A phenylalanine on a loop of this DUF4440 domain-containing protein sits at the heart of the binding site, with a leucine beside it and an aspartate and a lysine on a nearby strand. A 73-residue minibinder meets this mix of greasy and charged surface. The structures and binding effects here are a computer model's presumably reasonable guesses, not measurements.

Target sequence: MIRHLFLLFLTVFAVAQVSAQDKTGELSKIIKQQETDWNRNDMQSFTEAFSEDGILINFLGSVWEGKKMIREQFSYINDCCIKPTSVKFEVISIKSVNDKTAIVYVNETLTAKEDYQVPGATVKKGSVDKKIVSAVFQKEAESWKIVSMQVTQMNPMLNK

Starting binder: SAEEIIEYLVRKAMKFGFLRGLDDEDVEAVIAELKEMVKEDPSGFESFRMLQKLANDPEALKEFVKKAKEKRQ

That phenylalanine is target F59, and binder K12, F16 and F18 gather around it. Each design adds substitutions to the parent sequence, meaning the best one so far.

Y8E+F16I is predicted to weaken binding greatly. In the parent's first helix, Y8 rests on target P156, while F16 nestles among target F59, I82, L110, D129 and K131. The variant has no reliable modelled placement, so contacts cannot tell us whether the new charge or the branched isoleucine matters more.

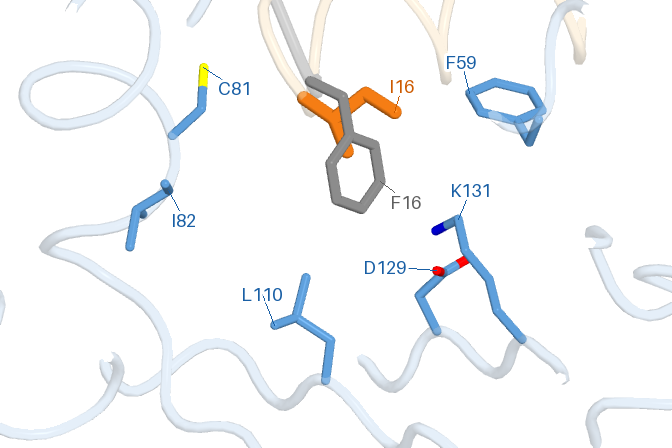
F16I, with the old side chain in gray, the new one in orange, and target residues including F59, I82 and L110 in blue. Dashes in these pictures mark polar contacts in a single prediction; a bond that most other predictions lack is treated as absent in the text.

K12T+F16K is computed to be unfavorable. Threonine still touches target F59 but gives up K12's salt bridge to target D129. The new K16 takes over that bridge, yet loses target I82 and L110 and approaches target K131, where like charges may repel.

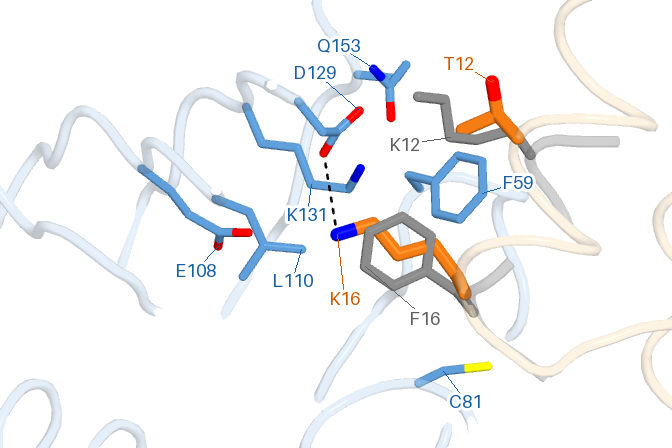
K12T+F16K near target F59, L110, D129 and K131.

With Y8M+K12R, predicted binding weakens. Methionine preserves the contact with target P156, and arginine keeps the bridge to target D129 while adding a hydrogen bond to target Q153. It also brings its positive charge close to target K131, which may outweigh that gain.

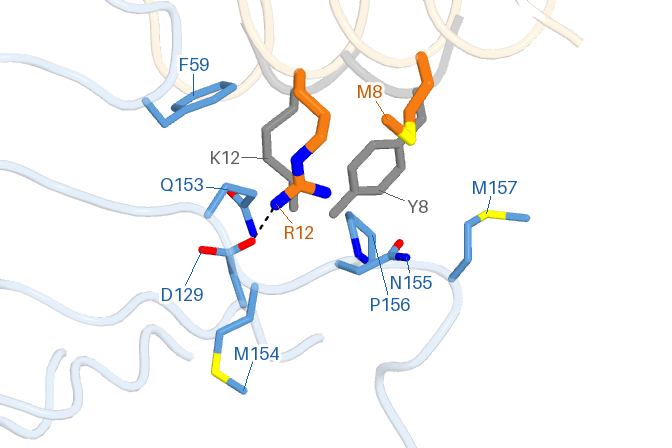
Y8M+K12R beside target F59, D129, Q153 and P156.

E4Y+R11F is computed to be strongly unfavorable. In the first helix, E4 lies against target M157, whereas tyrosine finds no lasting partner. Phenylalanine touches target A121 but cannot replace R11's hydrogen bond to the backbone of target G120, a plausible cost. Binder K12, K15 and F16 also lose some packing.

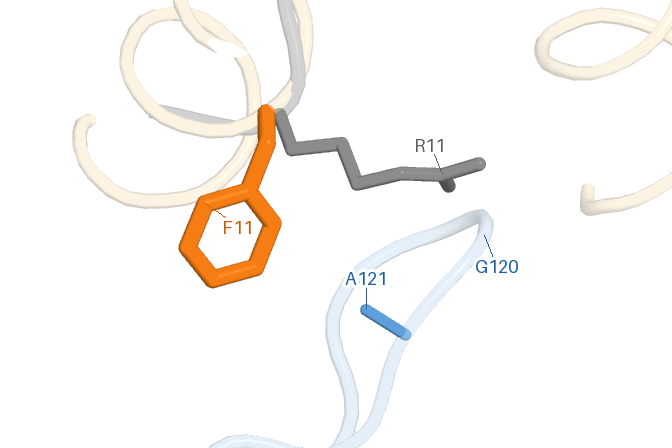
R11F next to target G120 and A121.

For A13K+L22R, the prediction is much weaker binding. Binder A13 only grazes target F59 and L60, and L22, in the loop after the first helix, brushes target P119. The variant's placement is uncertain, though long, charged replacements for these nonpolar residues might disturb the binder's own fold.

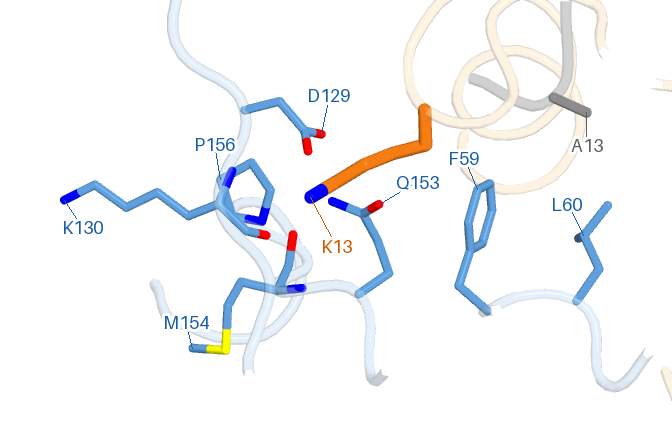
A13K overlaid on the parent's pose, near target F59 and L60.

R20M+L51D is predicted to weaken binding sharply. The parent's loop residue R20 hydrogen-bonds to target Q73 and leans on target Y76, while L51, in the third helix, skims target L60. No dependable complex emerges. Methionine lacks arginine's hydrogen-bond donors and aspartate suits greasy surroundings poorly, so either could contribute.

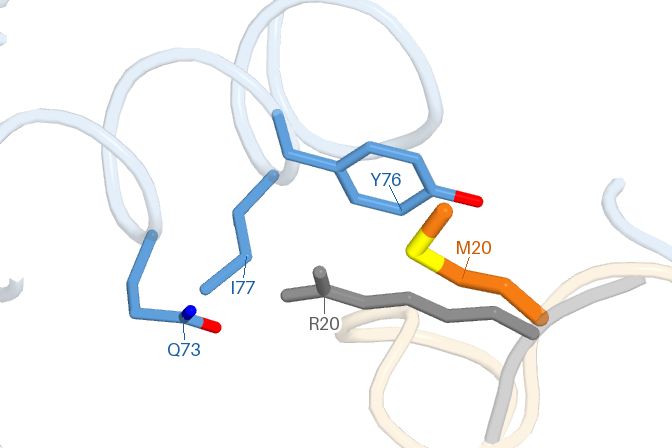
R20M overlaid on the parent's pose, with target Q73, Y76 and I77.

F18W+F48Y comes out as unfavorable in the computation. From the binder's loop, F18 contacts target N58, F59, L60, W64 and I77; tryptophan reaches target Q73 but leaves N58 and L60. In the third helix, Y48 turns a glancing contact with target L60 into a hydrogen bond to its backbone, while binder Q52 loses its own. The larger side chains seem to trade contacts more than add them.

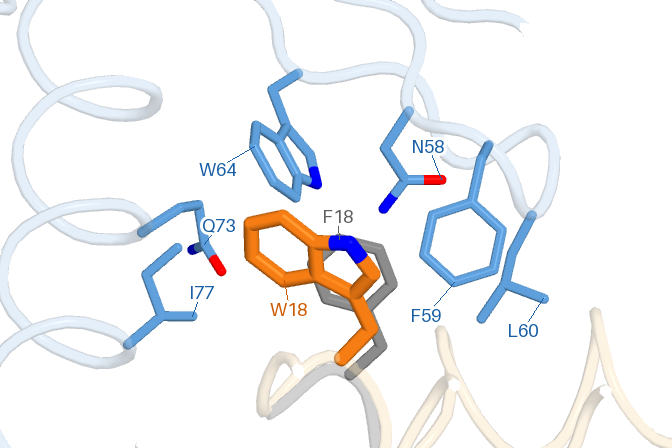
F18W among target N58, F59, L60, W64, Q73 and I77.

K15I+N56H leaves predicted binding essentially unchanged. Isoleucine covers target A121 and V123 just as K15 does, suggesting that lysine's hydrocarbon stem does the packing here. In the third helix, histidine maintains N56's hydrogen bond to target S62 and adds one to its backbone. With no clear gain, neither substitution is kept.

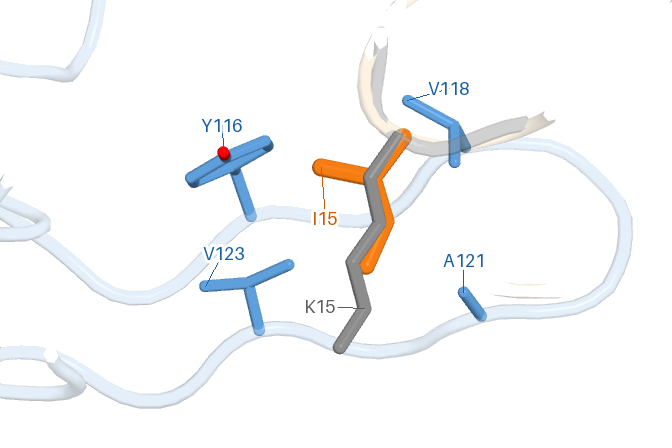
K15I facing target Y116, V118, A121 and V123.

M14Y+Q52S is computed to be highly unfavorable. In the parent, M14 sits against target P119 and Q52 bonds to the backbone of target L60. Serine may be too short for that bond, or tyrosine too bulky for methionine's place, but the modelled complex is too uncertain to say.

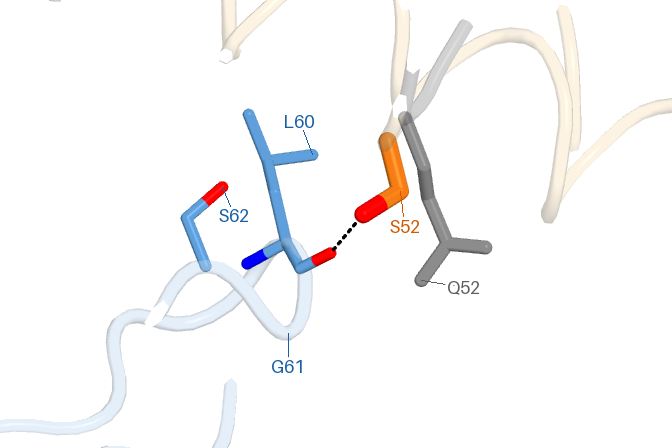
Q52S beside target L60, G61 and S62.

Predicted binding weakens steeply with K12A+A13Y. Alanine gives up K12's hold on target F59, D129 and Q153, and binder F16 slips off target I82. Tyrosine makes fuller contact with target L60 than A13 does, but apparently cannot compensate.

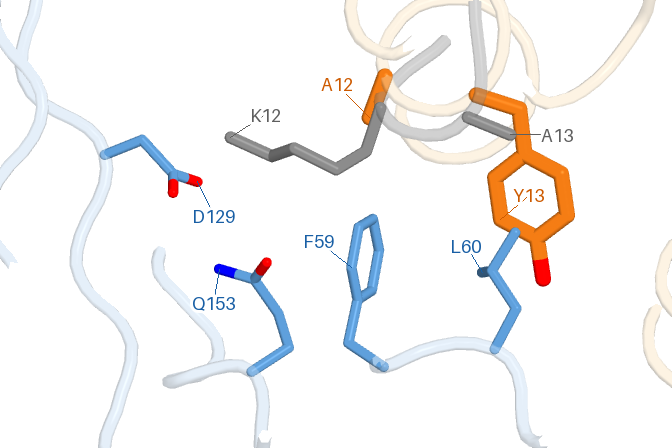
K12A+A13Y with target F59, L60, D129 and Q153.

K12R+M14A is predicted to weaken binding severely. Alanine removes most of the side chain that meets target P119, and arginine lengthens the one that bridges to target D129. No trustworthy arrangement is found. Both designs containing K12R fare poorly, though neither tests it alone.

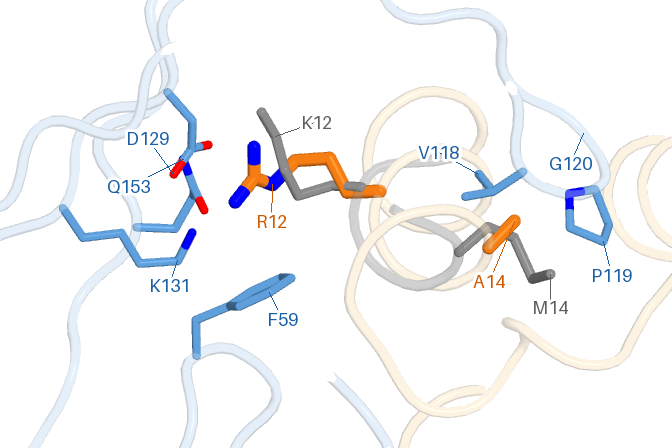
K12R+M14A overlaid on the parent's pose, near target F59, P119, D129 and K131.

F16Y+D23Y is computed to be very unfavorable. Binder D23, in the loop, hardly reaches target P119, whereas F16 is closely surrounded. An added hydroxyl might fit badly near target I82 and L110, but without a credible placement that remains conjecture.

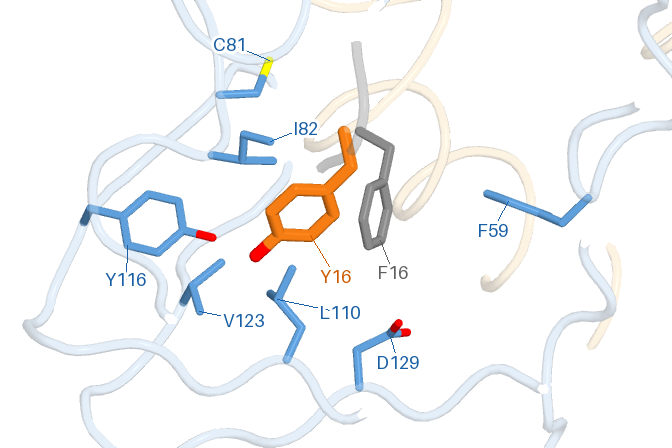
F16Y overlaid on the parent's pose, among target F59, I82 and L110.

E4D+F18M is predicted to strengthen binding. The shorter aspartate largely withdraws from target M157. Methionine retains F18's contacts with target N58, F59, L60 and W64, while letting go of I77. These contacts do not explain the gain, although a flexible nonpolar chain may settle here more easily than a rigid ring. Both substitutions enter the parent sequence.

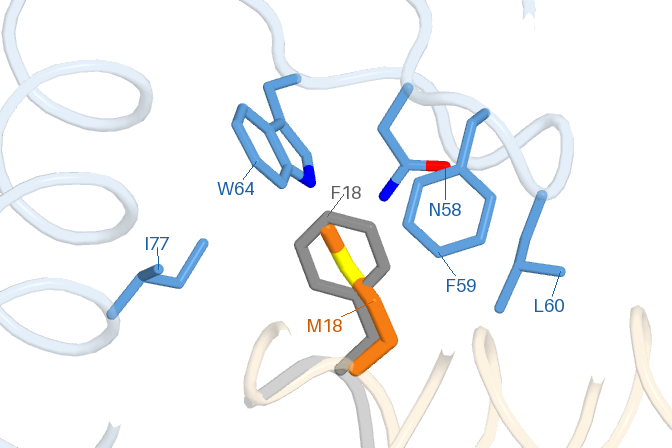
F18M against target N58, F59, L60, W64 and I77.

K12E+F16L is computed to be favorable. Reversing the charge at binder position 12 swaps a salt bridge with target D129 for one with target K131. Glutamate still lies against target F59, though it sits close to the like charge of D129. Leucine keeps only F59 from F16's contacts with target F59, I82, L110 and D129.

The neighbors adjust too. Binder Y8 now hydrogen-bonds to target D129, binder L9 meets target Q153, and binder L51 settles onto target L60, while binder Y8, M18 and V27 shed some packing. The benefit may come from this wider rearrangement, and neither substitution can be credited alone. Both join E4D+F18M in the parent sequence.

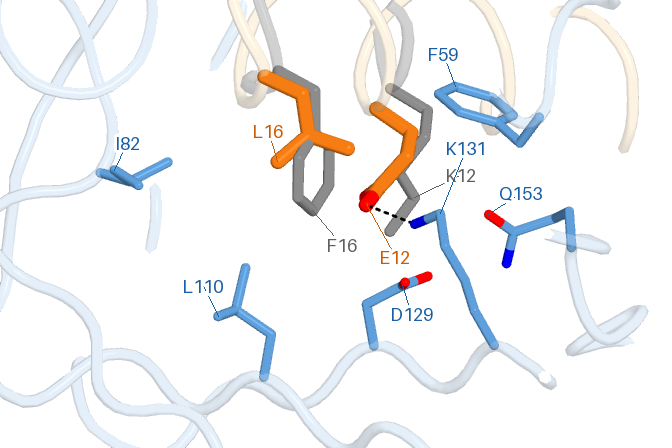
K12E+F16L around target F59, I82, L110, D129 and K131.

For R11L+L51R, binding is predicted to weaken greatly. Leucine's side chain cannot make R11's hydrogen bond to the backbone of target G120, and arginine puts a charge where L51 meets target L60. Both are plausible costs, though the variant cannot be placed with confidence.

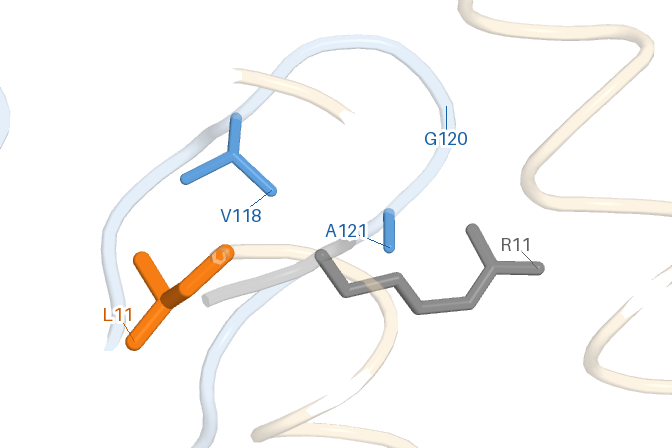
R11L close to target V118, G120 and A121.

K15E+R20Q is computed to be strongly unfavorable. Glutamate holds on to target V123 but loses A121, and glutamine stays against target Y76 without R20's hydrogen bond to target Q73. Binder Q52 also loses its bond to target L60. The shorter side chains may lack the nonpolar surface needed at position 15 and the reach needed at 20.

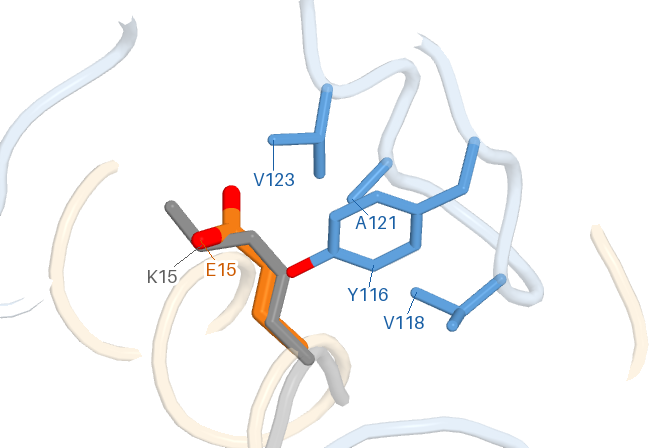
K15E alongside target Y116, V118, A121 and V123.

Y8D+L9Q weakens predicted binding. Aspartate loses both Y8's hydrogen bond to target D129 and its packing against target P156. Glutamine only skims target Q153, where L9 covers both that residue and target F59. Binder M18 gains contact with target L60 and I77, apparently too little to offset the losses along the first helix.

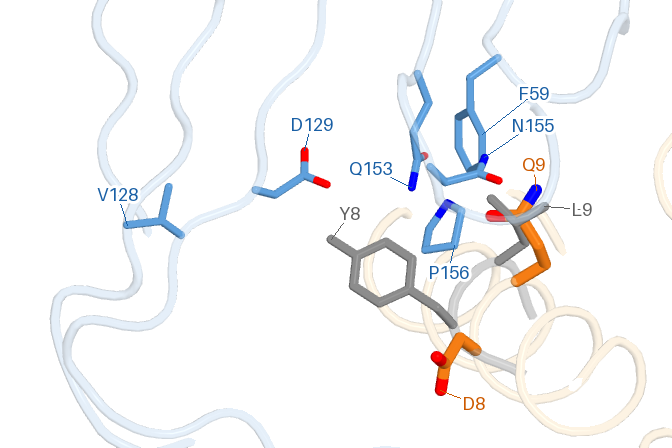
Y8D+L9Q near target F59, D129, Q153 and P156.

The best design overall carries E4D+K12E+F16L+F18M. It is predicted to bind more strongly than the starting binder, and its interface is modelled with confidence.

Final binder: SAEDIIEYLVREAMKLGMLRGLDDEDVEAVIAELKEMVKEDPSGFESFRMLQKLANDPEALKEFVKKAKEKRQ

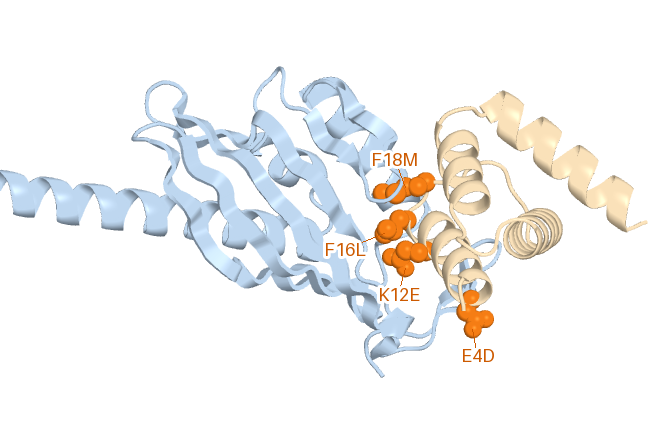
The whole final complex, with the target in pale blue, the binder in pale orange, and the E4D+K12E+F16L+F18M side chains as orange spheres.

The predictions favor a binder that surrounds target F59 with medium-sized nonpolar side chains, here L9, L16 and M18. At the charged pair nearby, they favor glutamate at binder position 12 for target K131 and tyrosine at 8 for target D129. Because substitutions come in pairs, these preferences are best read as combinations.

Around that center, the favored binder keeps hydrogen bonds from R11 and D24 to the backbone of target G120, from R20 to target Q73, from Q52 to the backbone of target L60, and from N56 to target S62. It also offers nonpolar surface from M14 to target P119, from K15 to target A121 and V123, and from L51 to target L60. Isoleucine at 15 and histidine at 56 appear tolerated together.

The predictions disfavor designs that bring positive charge close to target K131, put large side chains at binder position 13, enlarge the rings at 16 or 18, place a charge at 51, or give up the arginines at 11 and 20.